Mutations in a nanobody designed against a BON domain-containing protein

The target is a BON domain-containing protein from Streptomycetaceae, or possibly one domain of it. The site is mostly helical, with hydrophobic side chains flanked by charged ones. All structures and effects on binding described here are computational predictions, not measurements.

Target sequence: MADETGRLAGIVSRSDLLKPFLRRDSAIRDEIAHDVLVGTMRLAPDAISVSVAEGVVNLTGHVDERADIPVIVRLCRWVDGVVALHESINYTYDNLALDVEQPR

Starting nanobody sequence: QVQLVESGGGLVQAGDSLRLACAASGITSSIYIMGWFRQAPGKEREYIARIFMFIPRAYYADSVKGRYTISRDNAKNTAYLQMNSLKPEDTANYYCAAVDLFSSSSVEGEFDYWGQGTQVTVSS

Predicted complex (target, then binder):
Amino acid sequence: MADETGRLAGIVSRSDLLKPFLRRDSAIRDEIAHDVLVGTMRLAPDAISVSVAEGVVNLTGHVDERADIPVIVRLCRWVDGVVALHESINYTYDNLALDVEQPR
Amino acid sequence: QVQLVESGGGLVQAGDSLRLACAASGITSSIYIMGWFRQAPGKEREYIARIFMFIPRAYYADSVKGRYTISRDNAKNTAYLQMNSLKPEDTANYYCAAVDLFSSSSVEGEFDYWGQGTQVTVSS
């Protein structure tokens, strides 16, 4: 149960710690940009800017349909390594969900 | 509402392979992740693997990386877990789980639906 091995991972040089995080962050960014945004959501490659730092994802840009924003966010949250996600995505058409109970 | 049914468990010998299946039924169009967990007697439930239903990505816990492969068949709404080089310590009840795209209270890592489990026993 209590896995203290993570706390006892041993002494790692500062550069060794940064290398895995940097490579993992770029992998997270690439998966989001390529697989989620372009591959699944069919967005133009430059519609949404993706930045990742220590697993924190920031999405900024524009989509046509407001209803796509929650889908993008939920898909991105389940990409391995994502610790937190912030979005500042604008939209052209307000088609968020069936009912306007929660207008934006 | 979604129902998950695991199958493919059984008794095998160390070094053998086994393939588990998890069939999803009901309103499955919003299921976007399926995953596998296991629980050995007296232990906490352990995450094993997950796969996106709409993205060609699968992720694995370190404990099974290299030995297990998760895959999917979207036409059948089914996820599979291929387990190779089985060890006695892989003996456990194996549970399928799924995440709904529209869950309003879902926390990252929290699965919405669970199967009943299928027993895998690996003898030495």

Residues are numbered sequentially along each chain, not by an antibody scheme. In the starting complex, all three binding loops gather around target Trp78: the nanobody contributes Tyr32 and Ile33 from CDR1, Arg50 and Phe52 from CDR2, and Val99 and Phe111 from CDR3. CDR2 also meets the target's acidic Glu31, Asp35 and Asp80, while CDR3 reaches its Val71 and Arg74. Each candidate is made from, and compared with, the best nanobody so far, called the parent sequence.

1. The mutation of tyrosine 59 to leucine, in CDR2, is predicted to be affinity-reducing. In the parent sequence, Tyr59 hydrogen-bonds to target Glu31 and the Asp80 backbone and rests against Val79 and Asp80. The candidate cannot be placed reliably on the target, so its contacts are unknown. Leucine has neither the ring nor the hydroxyl, which plausibly makes it a poor match for this acidic edge.

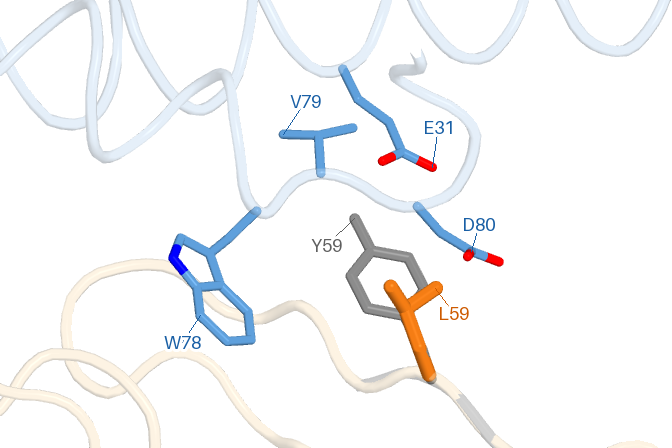
Tyrosine 59 to leucine, overlaid on the parent pose, with the old side chain gray, the new one orange and target Glu31, Trp78, Val79 and Asp80 blue. Only one of the repeated predictions is pictured each time, with dashes for its possible hydrogen bonds; the text counts only contacts that most of the models share.

2. When leucine 101 is mutated to glutamate, the binder's hold on the target is expected to loosen. This CDR3 leucine lies against target Val71 and Arg74, and its backbone hydrogen-bonds to the arginine. No dependable pose emerges for the candidate. Although glutamate could in principle pair with Arg74, a nonpolar side chain appears more useful beside Val71.

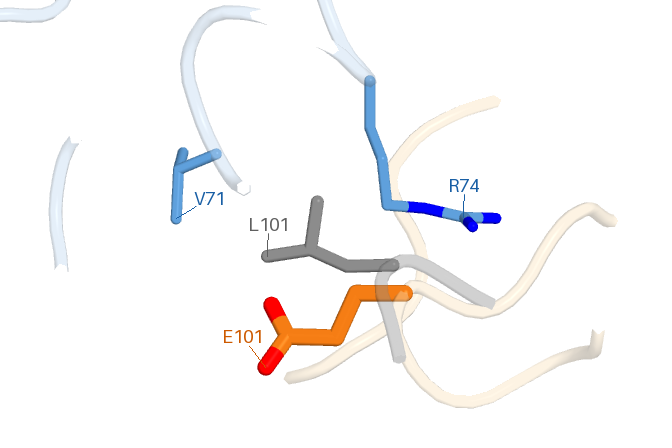
Leucine 101 to glutamate, overlaid on the parent pose, with target Val71 and Arg74.

3. For the isoleucine 33 to alanine variant, the predicted binding affinity declines. Ile33 in CDR1 forms part of the enclosure around target Trp78. The variant's placement is uncertain, but a lone methyl group probably leaves the indole ring less well covered.

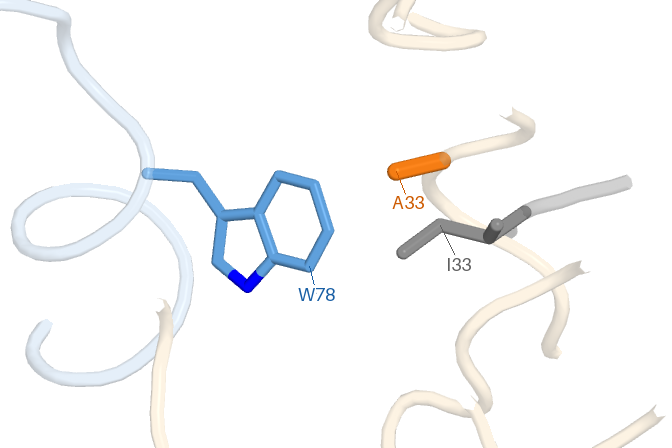
Isoleucine 33 to alanine, with target Trp78.

4. For the variant combining isoleucine 33 to alanine with serine 103 to proline, the computed strength of binding shrinks. In the parent sequence, Ile33 contacts target Trp78 and the backbone of Ser103, in CDR3, hydrogen-bonds to target Arg74. The new contacts cannot be assigned. Because the alanine is already unfavorable alone, this candidate says little about the proline.

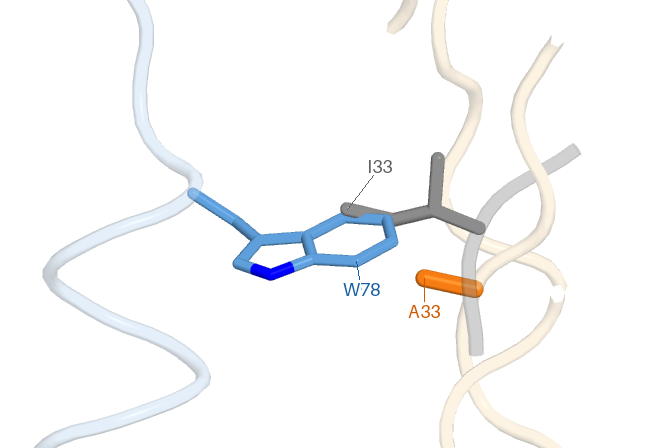
The isoleucine 33 to alanine mutation of this pair, beside target Trp78.

5. The mutant carrying tyrosine 59 to phenylalanine and serine 106 to alanine is classed by prediction as affinity-reducing. Phenylalanine lacks the hydroxyl with which Tyr59 can bond to target Glu31, whereas Ser106 in CDR3 has no stable target contact to lose. The tyrosine hydroxyl is thus the likelier cause, although the mutations are not separated and the candidate has no reliable pose.

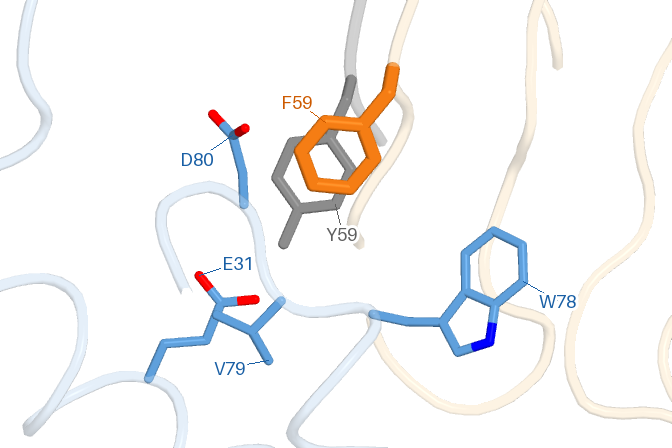
Tyrosine 59 to phenylalanine, with target Glu31, Trp78, Val79 and Asp80.

6. When isoleucine 55 is mutated to tyrosine, the binder's hold on the target is expected to tighten. Ile55 in CDR2 contacts only target Asp35, while the tyrosine lies across Glu31, Asp35 and Val36 and hydrogen-bonds to Glu31. A long ring with a polar tip appears to suit this partly acidic, partly nonpolar helical surface. Nearby, binder Phe54 gains contact with target Thr40, and binder Phe52 and Tyr59 leave target Val79. Tyr59 also trades its hydrogen bond to the target's Asp80 backbone for one to Arg23, whose positive charge now lies close to that of binder Arg57. This candidate becomes the parent sequence.

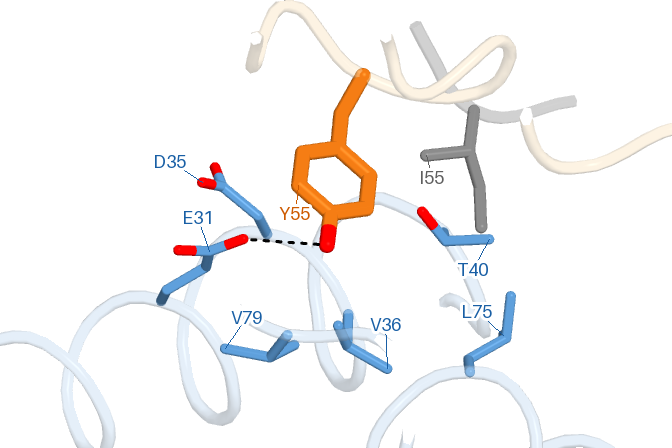
Isoleucine 55 to tyrosine, with target Glu31, Asp35, Val36 and Thr40.

7. For the variant with tyrosine 55 to glutamine and serine 103 to leucine, the predicted binding affinity declines sharply. Glutamine can form hydrogen bonds but lacks the ring that covers target Glu31, Asp35 and Val36. Leucine adds bulk where Ser103 only grazes target Arg74. The complex cannot be modelled with confidence, and either mutation may contribute.

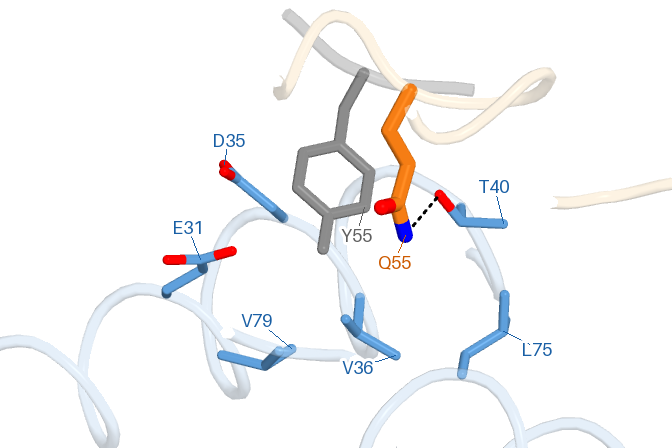
Tyrosine 55 to glutamine, with target Glu31, Asp35, Val36 and Thr40.

8. For the variant with isoleucine 33 to valine, tyrosine 59 to phenylalanine and aspartate 100 to serine, the computed strength of binding shrinks. Val33 still meets target Trp78. Phe59 stays against target Asp80 but loses the hydrogen bonds to Arg23 and Glu31 and the packing with Arg23. In CDR3, positions 100 and 101 lose their backbone hydrogen bonds to target Arg74, though binder Tyr32 gains a bond to it. The lost polar contacts may explain the result, consistent with candidate 5.

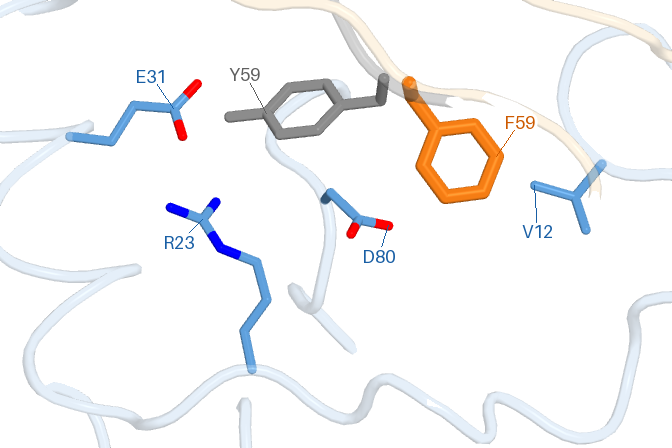
Tyrosine 59 to phenylalanine, with target Val12, Arg23, Glu31 and Asp80.

9. The mutant carrying arginine 50 to asparagine, valine 107 to alanine and phenylalanine 111 to leucine is predicted to be strongly affinity-reducing. Arg50 forms a salt bridge with target Asp80, lies against Trp78 and hydrogen-bonds to the Trp78 backbone. In CDR3, Phe111 contacts target Val12 and Trp78, and Val107 brushes target Arg7. No trustworthy pose is found. A short, neutral asparagine is unlikely to replace the arginine, but its share of the effect is unknown.

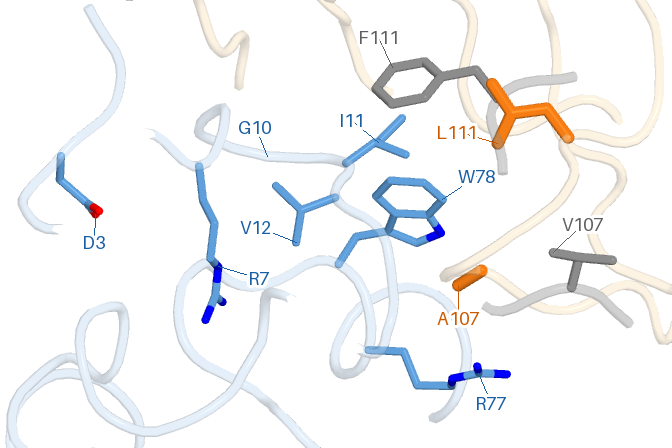
Phenylalanine 111 to leucine and valine 107 to alanine, with target Arg7, Val12, Arg77 and Trp78.

10. With arginine 50 to methionine, glycine 109 to leucine and glutamate 110 to tryptophan present, the binder's hold is expected to loosen greatly. Methionine keeps much of arginine's length but cannot form the salt bridge to target Asp80. The other mutations enlarge CDR3 where Gly109 shares a backbone hydrogen bond with target Val12 and Glu110 skims target Gly10, Ile11 and Trp78. With the pose unresolved, both lost charge and crowding are possible causes.

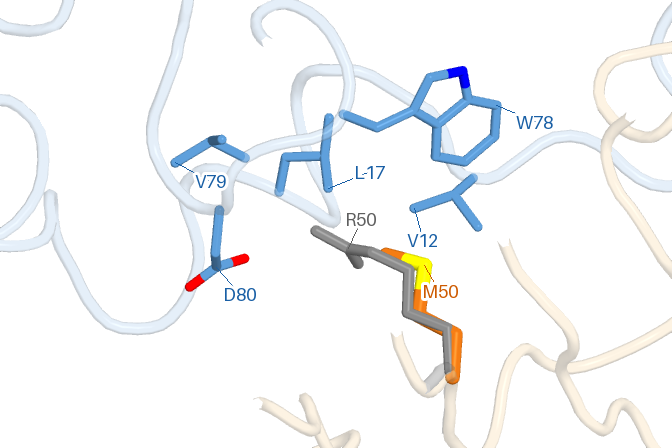
Arginine 50 to methionine, overlaid on the parent pose, with target Trp78, Val79 and Asp80.

11. For the variant with tyrosine 32 to tryptophan and phenylalanine 102 to glutamine, the predicted binding affinity declines. In the current parent sequence, Tyr32 rests on target Leu75 and hydrogen-bonds to its backbone. Tryptophan reaches target Thr40 and Val71 as well but gives up that bond, and Gln102 in CDR3 loses a slight contact with Val71. Binder Phe54 leaves target Thr40, Tyr59 stops packing against target Arg23, and Leu101 loses its backbone bond to target Arg74. The larger ring may gain its contacts at its neighbors' expense.

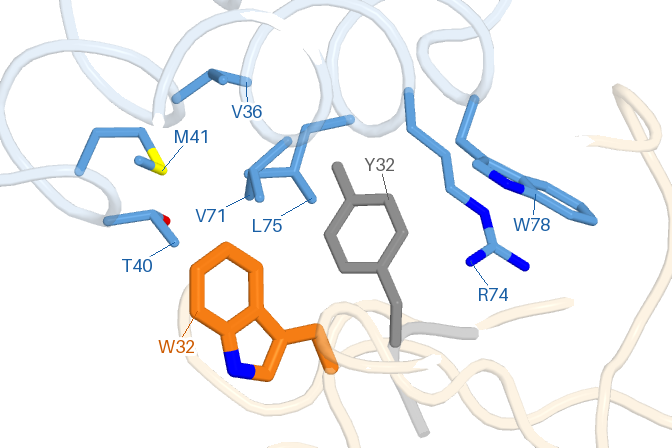
Tyrosine 32 to tryptophan, with target Thr40, Val71, Leu75 and Trp78.

12. For the variant with tyrosine 32 to asparagine and phenylalanine 111 to tyrosine, the computed strength of binding shrinks. Asn32 touches target Leu75 without the hydrogen bond, and Tyr111 keeps target Trp78 but not Val12. Binder Tyr59 exchanges target Arg23 for a bond to the Asp80 backbone, Phe52 regains target Val79, and Leu101 loses its bond to target Arg74. A small polar amide is plausibly a poor partner for Leu75, though this pair alone cannot establish that.

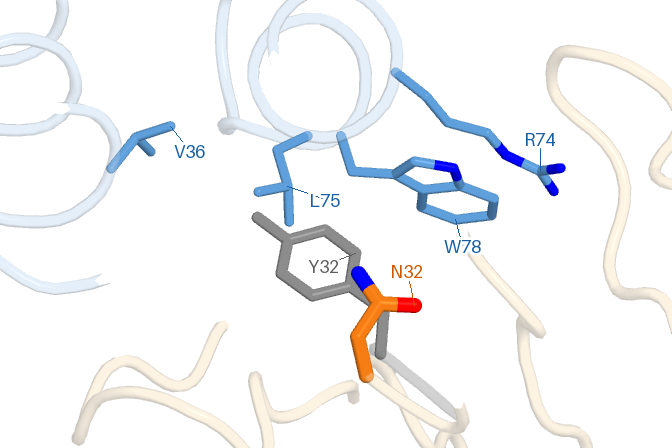
Tyrosine 32 to asparagine, with target Val36, Arg74, Leu75 and Trp78.

13. The mutation of tyrosine 32 to lysine is classed by prediction as affinity-reducing. Lysine retains contact with target Leu75 but not the bond to its backbone. Binder Tyr59 parts from target Arg23, while Phe52 adds packing with target Leu75 and Val79, and Leu101 with target Arg74. These gains do not compensate, perhaps because a positive charge is unwelcome beside the nonpolar Leu75 and near Arg74.

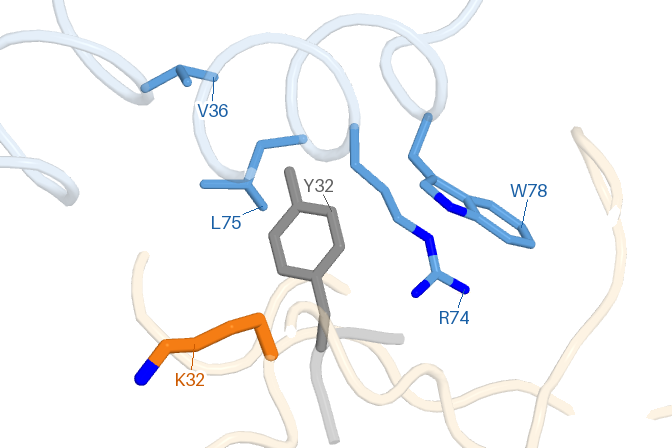
Tyrosine 32 to lysine, with target Val36, Arg74, Leu75 and Trp78.

14. With glutamate 108 to aspartate and glutamate 110 to aspartate present, the binder's hold is expected to loosen. Both CDR3 side chains keep their charge and become one carbon shorter. Glu108 forms salt bridges with target Arg14 and Arg77, whereas Asp108 makes no lasting contact; position 110 is marginal either way. The pose shifts, costing Tyr59 its packing with target Arg23 and Leu101 its bond to target Arg74. Reach, as well as charge, seems to matter at position 108.

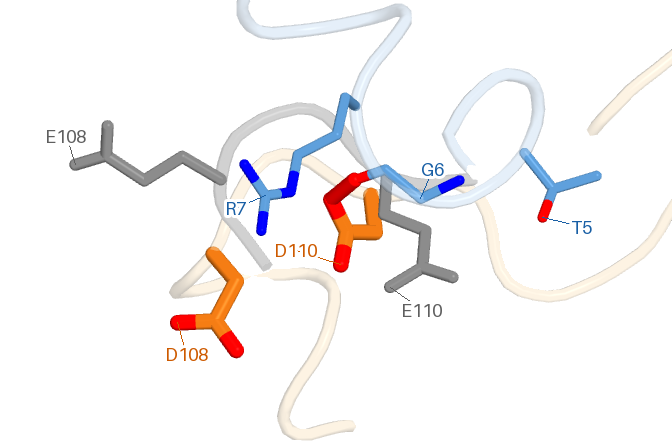
Glutamates 108 and 110 to aspartate, with the parent binder overlaid on the new pose beside target Thr5, Gly6 and Arg7.

15. For the phenylalanine 111 to tyrosine variant, the predicted binding affinity holds roughly steady. The binder moves and contact with target Val12 lapses, but the ring remains against Trp78, so either aromatic residue appears acceptable. This points to Asn32 as the likelier liability in candidate 12. The parent sequence is unchanged.

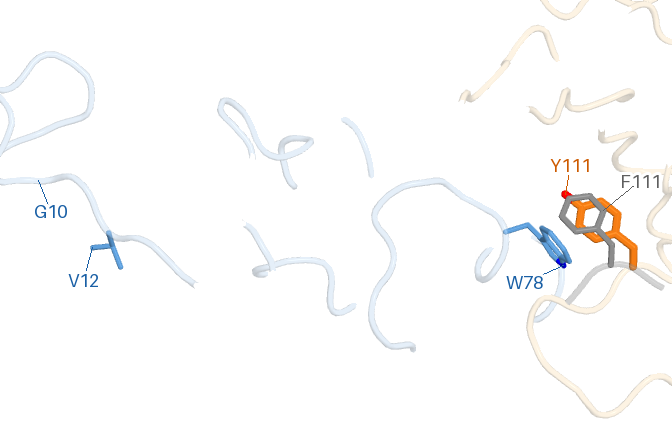
Phenylalanine 111 to tyrosine, with target Gly10, Val12 and Trp78.

16. For the variant with tyrosine 32 to isoleucine and serine 103 to proline, the computed strength of binding grows. Ile32 sits against target Leu75 without a hydrogen bond, and Pro103 packs against target Arg74, which serine only grazes. Binder Leu101 swaps its backbone bond to Arg74 for packing, Phe52 regains target Val79, and Tyr59 leaves target Arg23. The bonds lost here are evidently dispensable, so their loss alone is unlikely to explain candidates 11 to 13. A compact nonpolar partner for Leu75 may help, as may a loop stiffened by proline, but neither is tested alone. Both mutations enter the parent sequence.

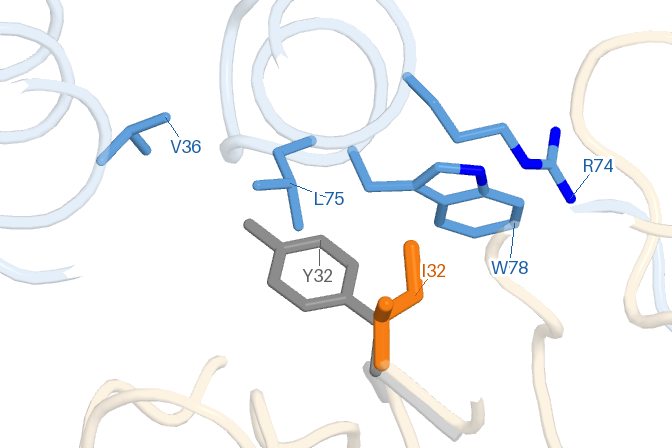
Tyrosine 32 to isoleucine, with target Val36, Arg74, Leu75 and Trp78.

17. The mutant carrying arginine 50 to glycine and glycine 109 to asparagine is predicted to be strongly affinity-reducing. Glycine removes the whole side chain that links position 50 to target Asp80 and the Trp78 backbone. Asparagine adds one where Gly109 lightly touches target Gly10, Ile11 and Trp78. No convincing pose results, and loss of Arg50, shared with candidates 9 and 10, is the leading suspect.

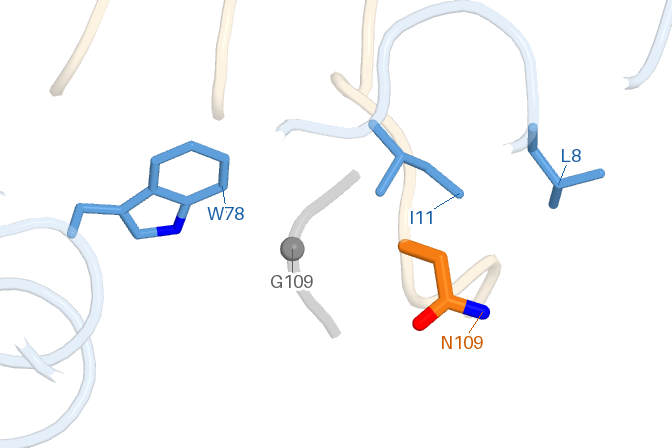
Glycine 109 to asparagine, overlaid on the parent pose, with target Leu8, Ile11 and Trp78.

18. With phenylalanine 52 to glycine, glycine 109 to aspartate and phenylalanine 111 to tyrosine present, the binder's hold is expected to tighten. Asp109 lies against target Arg77 and forms a salt bridge with it, and Tyr111 stays on target Trp78. Gly52 gives up the contacts with target Trp78 and Val79, but the pose shifts so that binder Ile32 reaches Trp78, and Phe54 and Leu101 reach target Leu75. The new charge pair and repacking after removal of the ring are both plausible contributors. Only Tyr111 has been tested alone, with little effect in an earlier parent. All three mutations are carried forward.

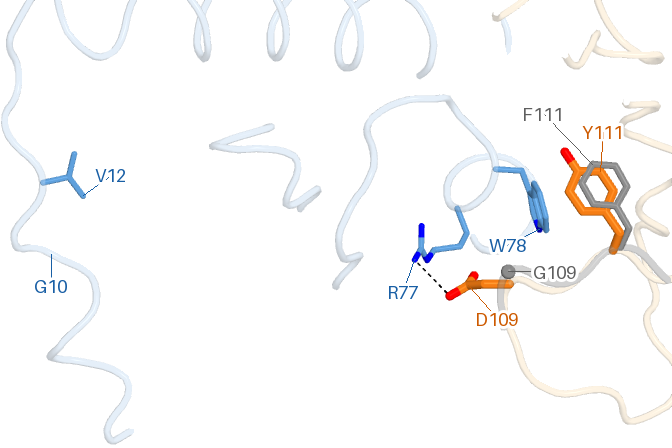
Glycine 109 to aspartate and phenylalanine 111 to tyrosine, with target Gly10, Val12, Arg77 and Trp78.

19. For the arginine 50 to phenylalanine variant, the predicted binding affinity declines sharply. A phenyl ring might lie against target Trp78 as arginine does, but it can supply neither the hydrogen bond to that residue's backbone nor the salt bridge to Asp80. Although the variant cannot be positioned reliably, this single mutation isolates the importance of Arg50 and suggests that hydrophobic bulk is no substitute for its polar contacts.

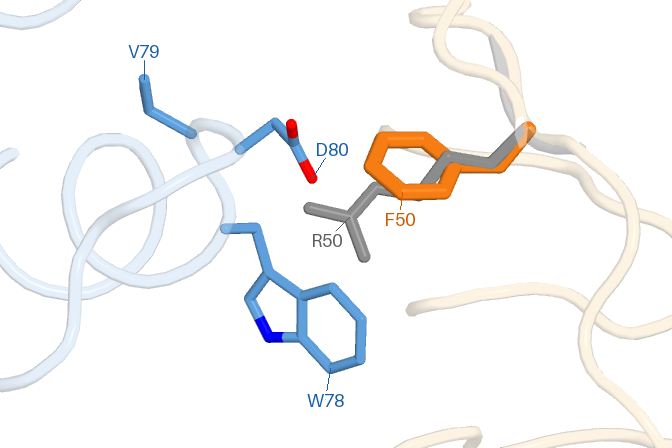
Arginine 50 to phenylalanine, overlaid on the parent pose, with target Trp78, Val79 and Asp80.

Candidate 18 is the best design overall. It differs from the start by Ile32, Gly52, Tyr55, Pro103, Asp109 and Tyr111, is predicted to bind far better, and has a confidently modelled interface.

Final sequence: QVQLVESGGGLVQAGDSLRLACAASGITSSIIIMGWFRQAPGKEREYIARIGMFYPRAYYADSVKGRYTISRDNAKNTAYLQMNSLKPEDTANYYCAAVDLFPSSSVEDEYDYWGQGTQVTVSS

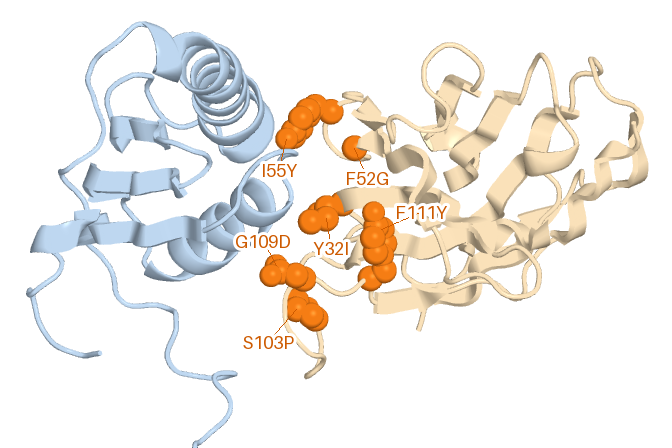
The final complex, with the target pale blue, the binder pale orange and the side chains that differ from the start as orange spheres.

The predictions favor a binder that surrounds target Trp78 and Leu75 with nonpolar side chains and matches the charges around them. On the binder, aliphatic Ile32, Ile33, Val99 and Leu101 form this core with Phe54 and an aromatic ring at position 111, while Pro103 rests on target Arg74. Arg50 is the clearest requirement, tying the target's Trp78 to its Asp80. Tyrosines at 55 and 59, together with Arg57, suit the acidic patch at target Glu31 and Asp35. Binder Asp109 and Asp112 pair with target Arg77 and Arg74, respectively.

The predictions disfavor replacing binder Arg50 or Tyr59, trimming position 33 to alanine, placing lysine at 32 or glutamate at 101, and shortening the glutamates at 108 and 110 together. They support Ile32, Gly52, Pro103 and Asp109 only in the combinations tested.